Scientist: Which surface does this 64-residue minibinder cover on its target, a DUF3806 domain-containing protein from Micrococcales?

Target: MGILQRWRRRDDDGDHGEVAGRPVDDADLEHVEEVAARPLTGEEEARLESYRLRYAKHDIDPADLASIARAWSAALGRDDEAEAAEVVTVVATAVGDHLVGTGYRWVVSTDPFGTDLAVEPPRRGVPVVVRTLVAVRWMQREQGWIENVVGHLARAARR

Starting binder: QPNYLSLREILKVLMKAVAEYFGKEEAEEIREKIEELFDNGDYDKLKKKVGSVRERVKEKKKEQ

Colleague: It covers the target's helix from R131 to M139, a neighbouring patch around A84 and V88, and a loop bearing F113. The structures and binding outcomes are all computed, not measured.

Scientist: Each round edits the parent sequence, the best design so far. Does L7Y+E28W+E35K+F38H gain or lose affinity?

Colleague: It loses predicted affinity. Binder Y7 reaches target V136 but gives up leucine's backbone hydrogen bond with T132. Binder H38 trades packing against target T132 and A135 for a hydrogen bond to T132. Although W28 and K35 pack against target V24 and F113, the binder's opening loop loses its bonds to target R137, which may outweigh the gains.

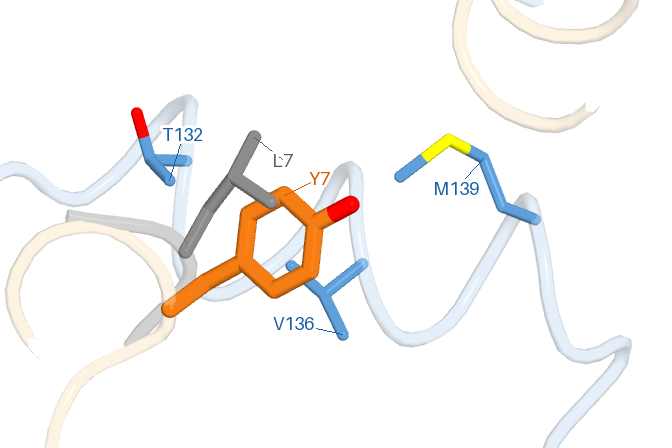
L7Y, old side chain gray and new orange, is overlaid beside target T132, V136 and M139 in blue. These views use one predicted model apiece and draw its polar contacts as dashes; the text follows the consensus of the predictions, so the two can differ.

Scientist: Does K12R+V13P+E35M+Y43F retain, exceed or fall short of the parent sequence's binding?

Colleague: It exceeds it in the prediction and becomes the parent sequence. Binder M35 lies against target F113, which glutamate only grazed, plausibly a better match for that nonpolar ring. F43 keeps tyrosine's contacts with target A84, V88, A135 and W138, while binder R12 and P13 make little or no contact. No single replacement can take the credit.

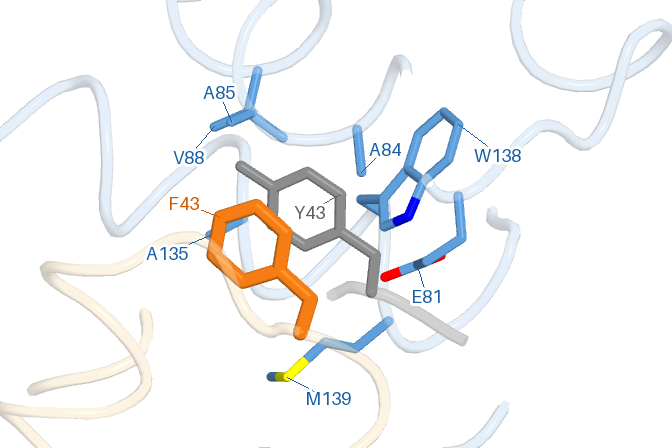
Y43F is shown among target A84, V88, A135 and W138.

Scientist: Does L5M+F38S bind less well?

Colleague: No, it should bind about as well, so the parent sequence stays. Binder M5 and S38 keep their backbone hydrogen bonds to target R137 and R131, respectively. Serine loses the ring's packing on the target helix, apparently a tolerable loss here.

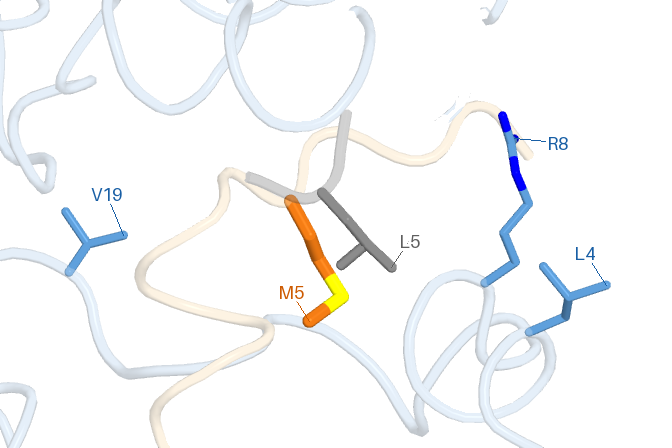
L5M appears with target L4, R8 and V19.

Scientist: Would you keep or drop L11P+R31E+D39N+K61N?

Colleague: Drop it; predicted binding suffers badly, and no reliable complex emerges. Binder L11 and R31 both rest against target F113 in the parent sequence. Proline may distort the first helix, and glutamate reverses the charge at position 31, but neither effect is isolated.

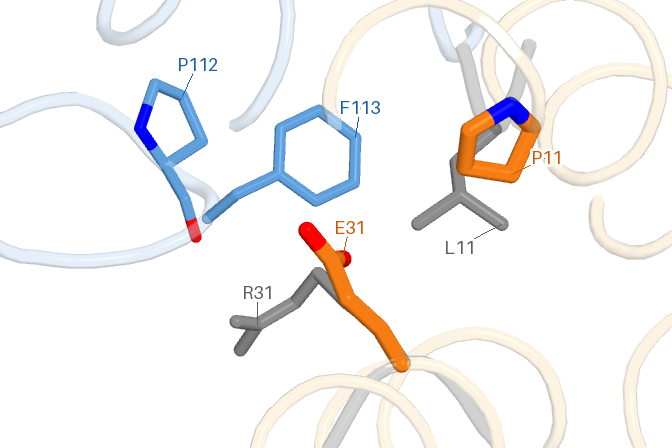
R31E and L11P are overlaid near target P112 and F113.

Scientist: What happens to binding with L7F+R12K?

Colleague: It is predicted to go down. Binder K12 packs against target F113, and F7 against target T132 and M139, but the backbone bond to T132 disappears. Tyrosine loses it too, suggesting that a ring fits poorly at binder position 7.

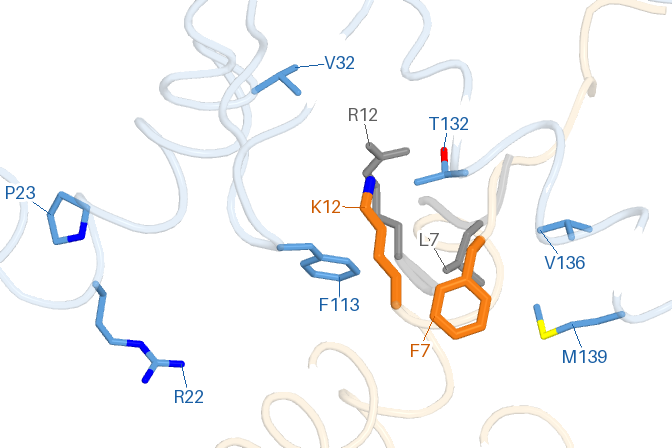
R12K and L7F appear with target F113, T132, V136 and M139.

Scientist: What's the likely effect of E9V+M35V+L46R?

Colleague: A large predicted loss, with no dependable placement of the binder. Its E9 has no steady contact to lose, but M35 covers target F113 and L46 meets target M139. Shortening the first and charging the second could spoil both nonpolar contacts.

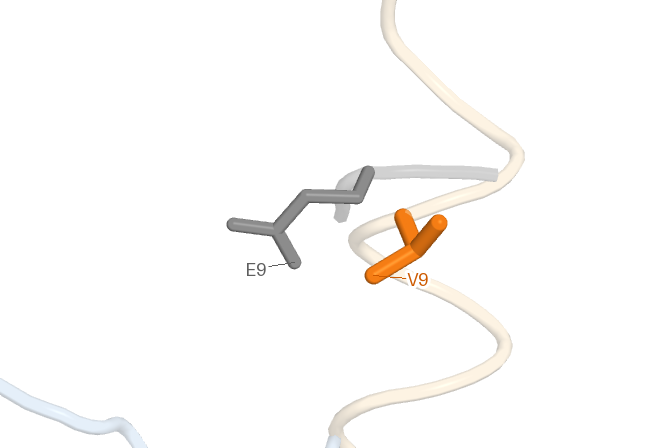
E9V is overlaid on the earlier pose, with no target residue near enough to draw.

Scientist: Does F43M+L46V gain or lose affinity?

Colleague: Neither; modelled affinity is conserved, and the parent sequence stays. Binder M43 touches the same four target residues as phenylalanine, and V46 still reaches target M139. Both positions seem to accept another hydrophobic side chain.

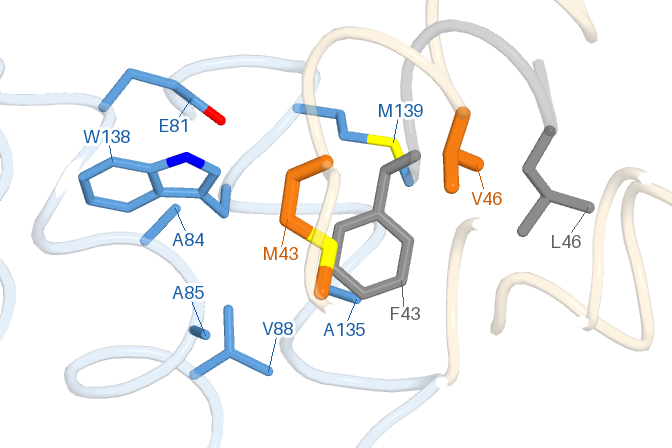
F43M and L46V are shown with target A84, V88, A135, W138 and M139.

Scientist: Does Y4S+I10V+F38S+F43E match, exceed or fall short of the parent sequence?

Colleague: It falls far short in predicted binding, with no convincing bound arrangement. Binder Y4 and I10, which contact target L153 and V136, both shrink. Serine at 38 is tolerated in another combination, so suspicion falls more on glutamate at 43 facing a nonpolar patch, though the losses may add up.

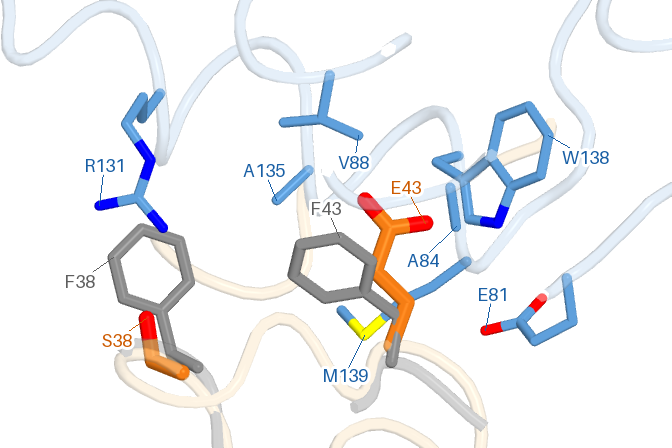
F43E and F38S are overlaid near target A84, V88, R131 and A135.

Scientist: Does F38I+E55A bind less well?

Colleague: Yes, far less well in the prediction. Binder I38 keeps the backbone bond to target R131 but loses the ring's packing, and position 55 has no steady contact either way. Serine loses the same packing without evident cost, so the contacts don't explain this.

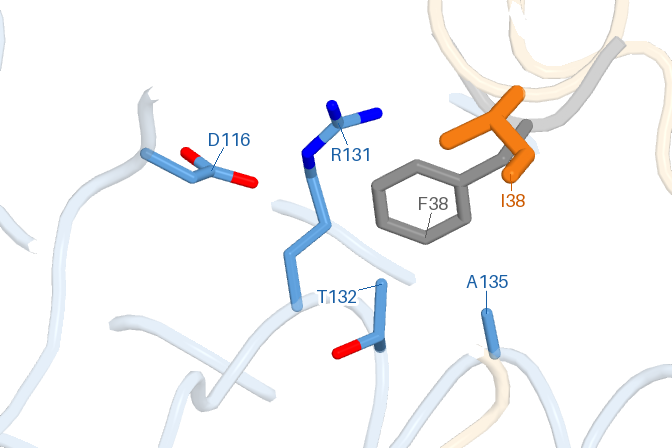
F38I appears beside target D116, R131, T132 and A135.

Scientist: Would you keep or drop F43Y+K61M?

Colleague: Either way; computed binding hardly shifts, so the parent sequence stands. Binder Y43 covers the same target patch as phenylalanine, and M61 makes no lasting contact. The hydroxyl at 43 seems to matter little.

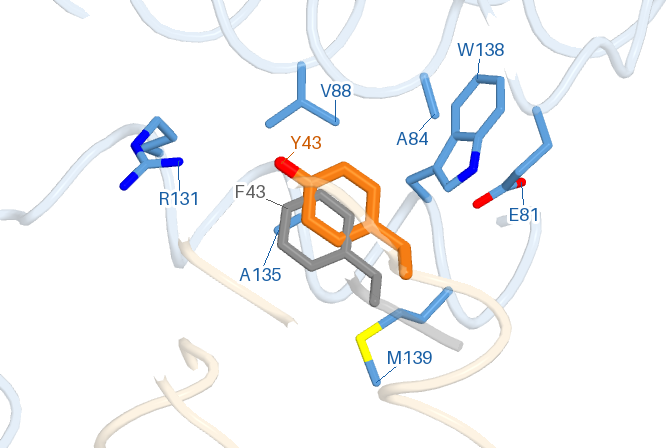
F43Y is shown among target A84, V88, A135 and W138.

Scientist: What happens to binding with L5F+L7F+M15I+L46K?

Colleague: It is expected to drop sharply, and the binder finds no credible position. Lysine, like arginine earlier, puts a charge where binder L46 meets target M139, and position 7 again carries a ring. Either could contribute, as could the other two replacements.

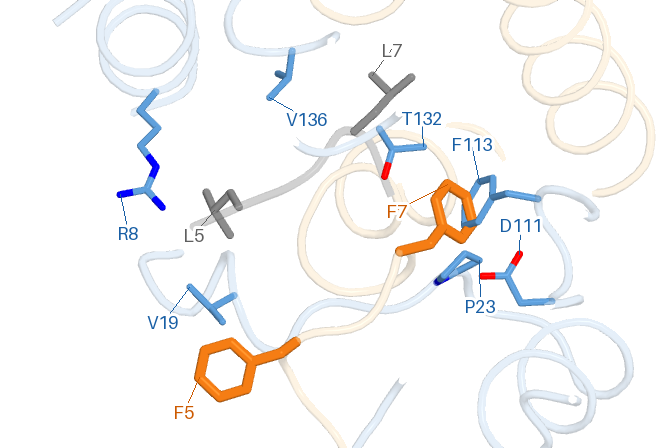
L7F and L5F are overlaid with target D111, F113, T132 and V136.

Scientist: What's the likely effect of R31Y+D39L?

Colleague: A large loss in predicted binding. Binder Y31 hydrogen-bonds to the backbone of target F113 instead of P112 and reaches target I3 and W7. L39, like aspartate, only brushes target R131. The binder shifts, losing L11's contact with target F113 and F38's bond to target R131, so the tyrosine may be pulling it out of place.

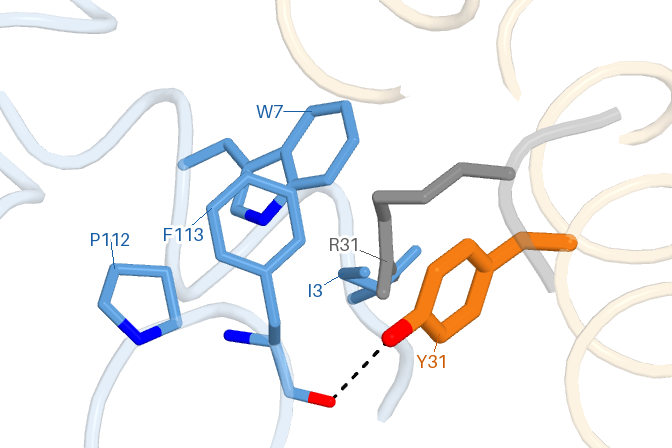
R31Y appears with target I3, W7, P112 and F113.

Scientist: Does Y4W+R12Q+K16N+F43W gain or lose affinity?

Colleague: It loses a great deal of modelled affinity. Binder position 4 moves from target L153 to V149 and H152, and W43 adds target A85, while binder Q12 and N16 scarcely engage. Binder R31 loses its bond to target P112, perhaps because the larger rings change the fit.

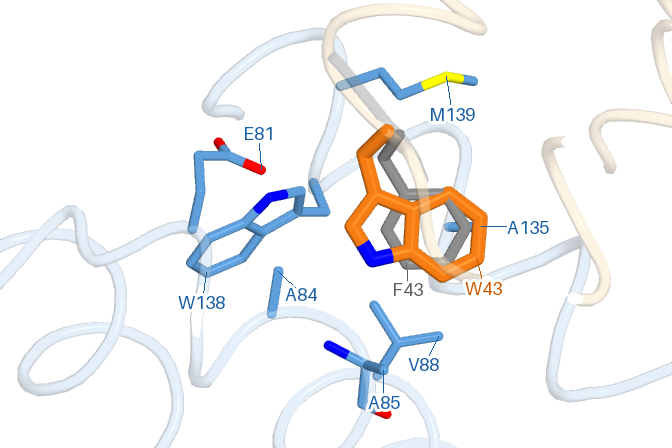
F43W is shown with target A84, A85, V88 and W138.

Scientist: Does A19L+F43W retain, exceed or fall short of the parent sequence's binding?

Colleague: It is predicted to fall short. Binder L19 has no steady contact, while W43 bonds to the backbone of target A84 and reaches M139. Elsewhere, binder I10 leaves target V136. Both variants with W43 fare worse, hinting that it is too bulky, though it never comes alone.

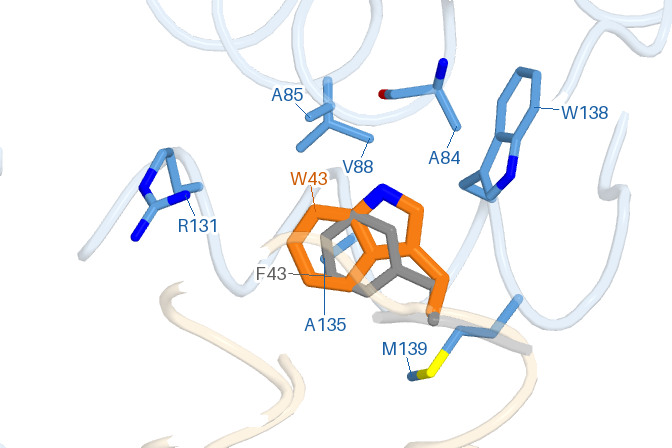
F43W appears beside target A84, V88, W138 and M139.

Scientist: Does S6T+E28K+R31K bind less well?

Colleague: No, it is predicted to bind better, and all three replacements carry forward. Binder T6, with its extra methyl group, touches target L133 as well as T132, and binder L7 gains target V136. K31 preserves arginine's contacts with target P112 and F113, and binder K28 has no steady partner. Closer packing on the target helix may explain the gain.

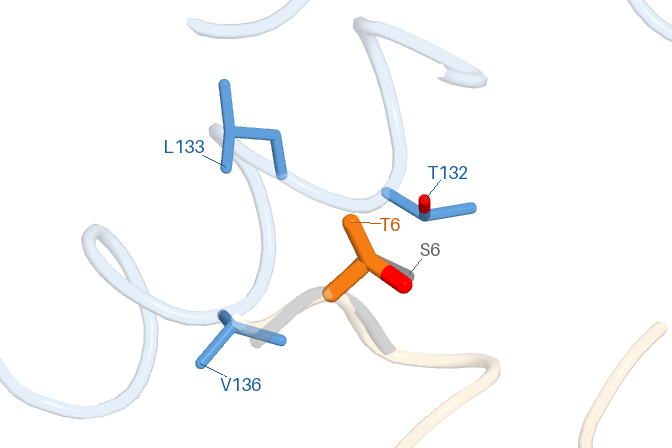
S6T is shown with target T132, L133 and V136.

Scientist: Would you keep or drop L11E+A17G?

Colleague: Keep it; predicted binding improves. Binder E11 still lies against target F113, presumably through its methylene groups, and G17 makes no steady contact. As the binder shifts, its Y4 gains a backbone bond to target R137, its L7 reaches target M139, and its F43 trades target W138 for A85. The contacts don't reveal which replacement drives this.

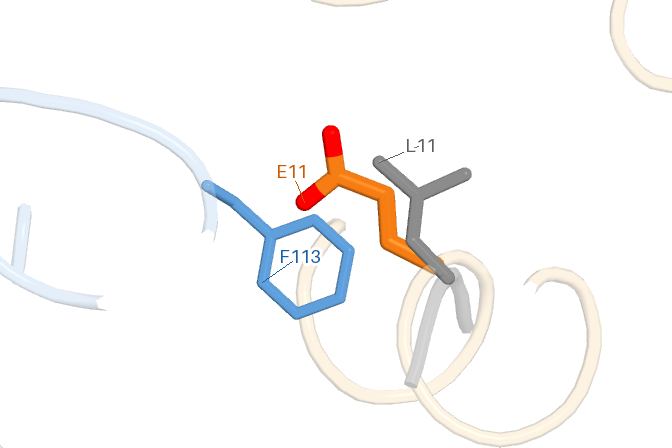
L11E is overlaid beside target F113.

Scientist: Which design is best overall?

Colleague: The one carrying S6T+L11E+K12R+V13P+A17G+E28K+R31K+E35M+Y43F. Its modelled interface is confident, and its predicted binding is far better than the start's.

Final binder: QPNYLTLREIERPLMKGVAEYFGKEEAKEIKEKIMELFDNGDFDKLKKKVGSVRERVKEKKKEQ

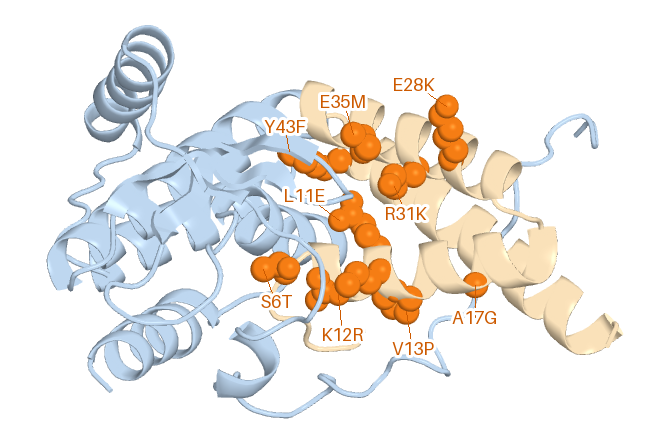
The final complex shows the target in pale blue, the binder in pale orange and the replaced side chains as orange spheres.

Scientist: So what does this target want from a binder?

Colleague: The predictions favor backbone bonds from the binder's opening loop to target R137, followed by threonine at 6 and leucine at 7 against target T132. Binder R8 pairs with target D111 and joins binder E11, R12, M15 and M35 around target F113, while lysine or arginine at 31 bonds to target P112.

Binder position 43 suits phenylalanine, tyrosine or methionine on the target's nonpolar patch, and 46 suits leucine or valine against target M139. Phenylalanine at 38 packs on the target helix, though serine is tolerated.

They argue against rings at binder position 7, proline at 11, glutamate or tyrosine at 31, isoleucine at 38, glutamate or tryptophan at 43, and positive charge at 46. Each warning is tentative, because every replacement comes alongside others.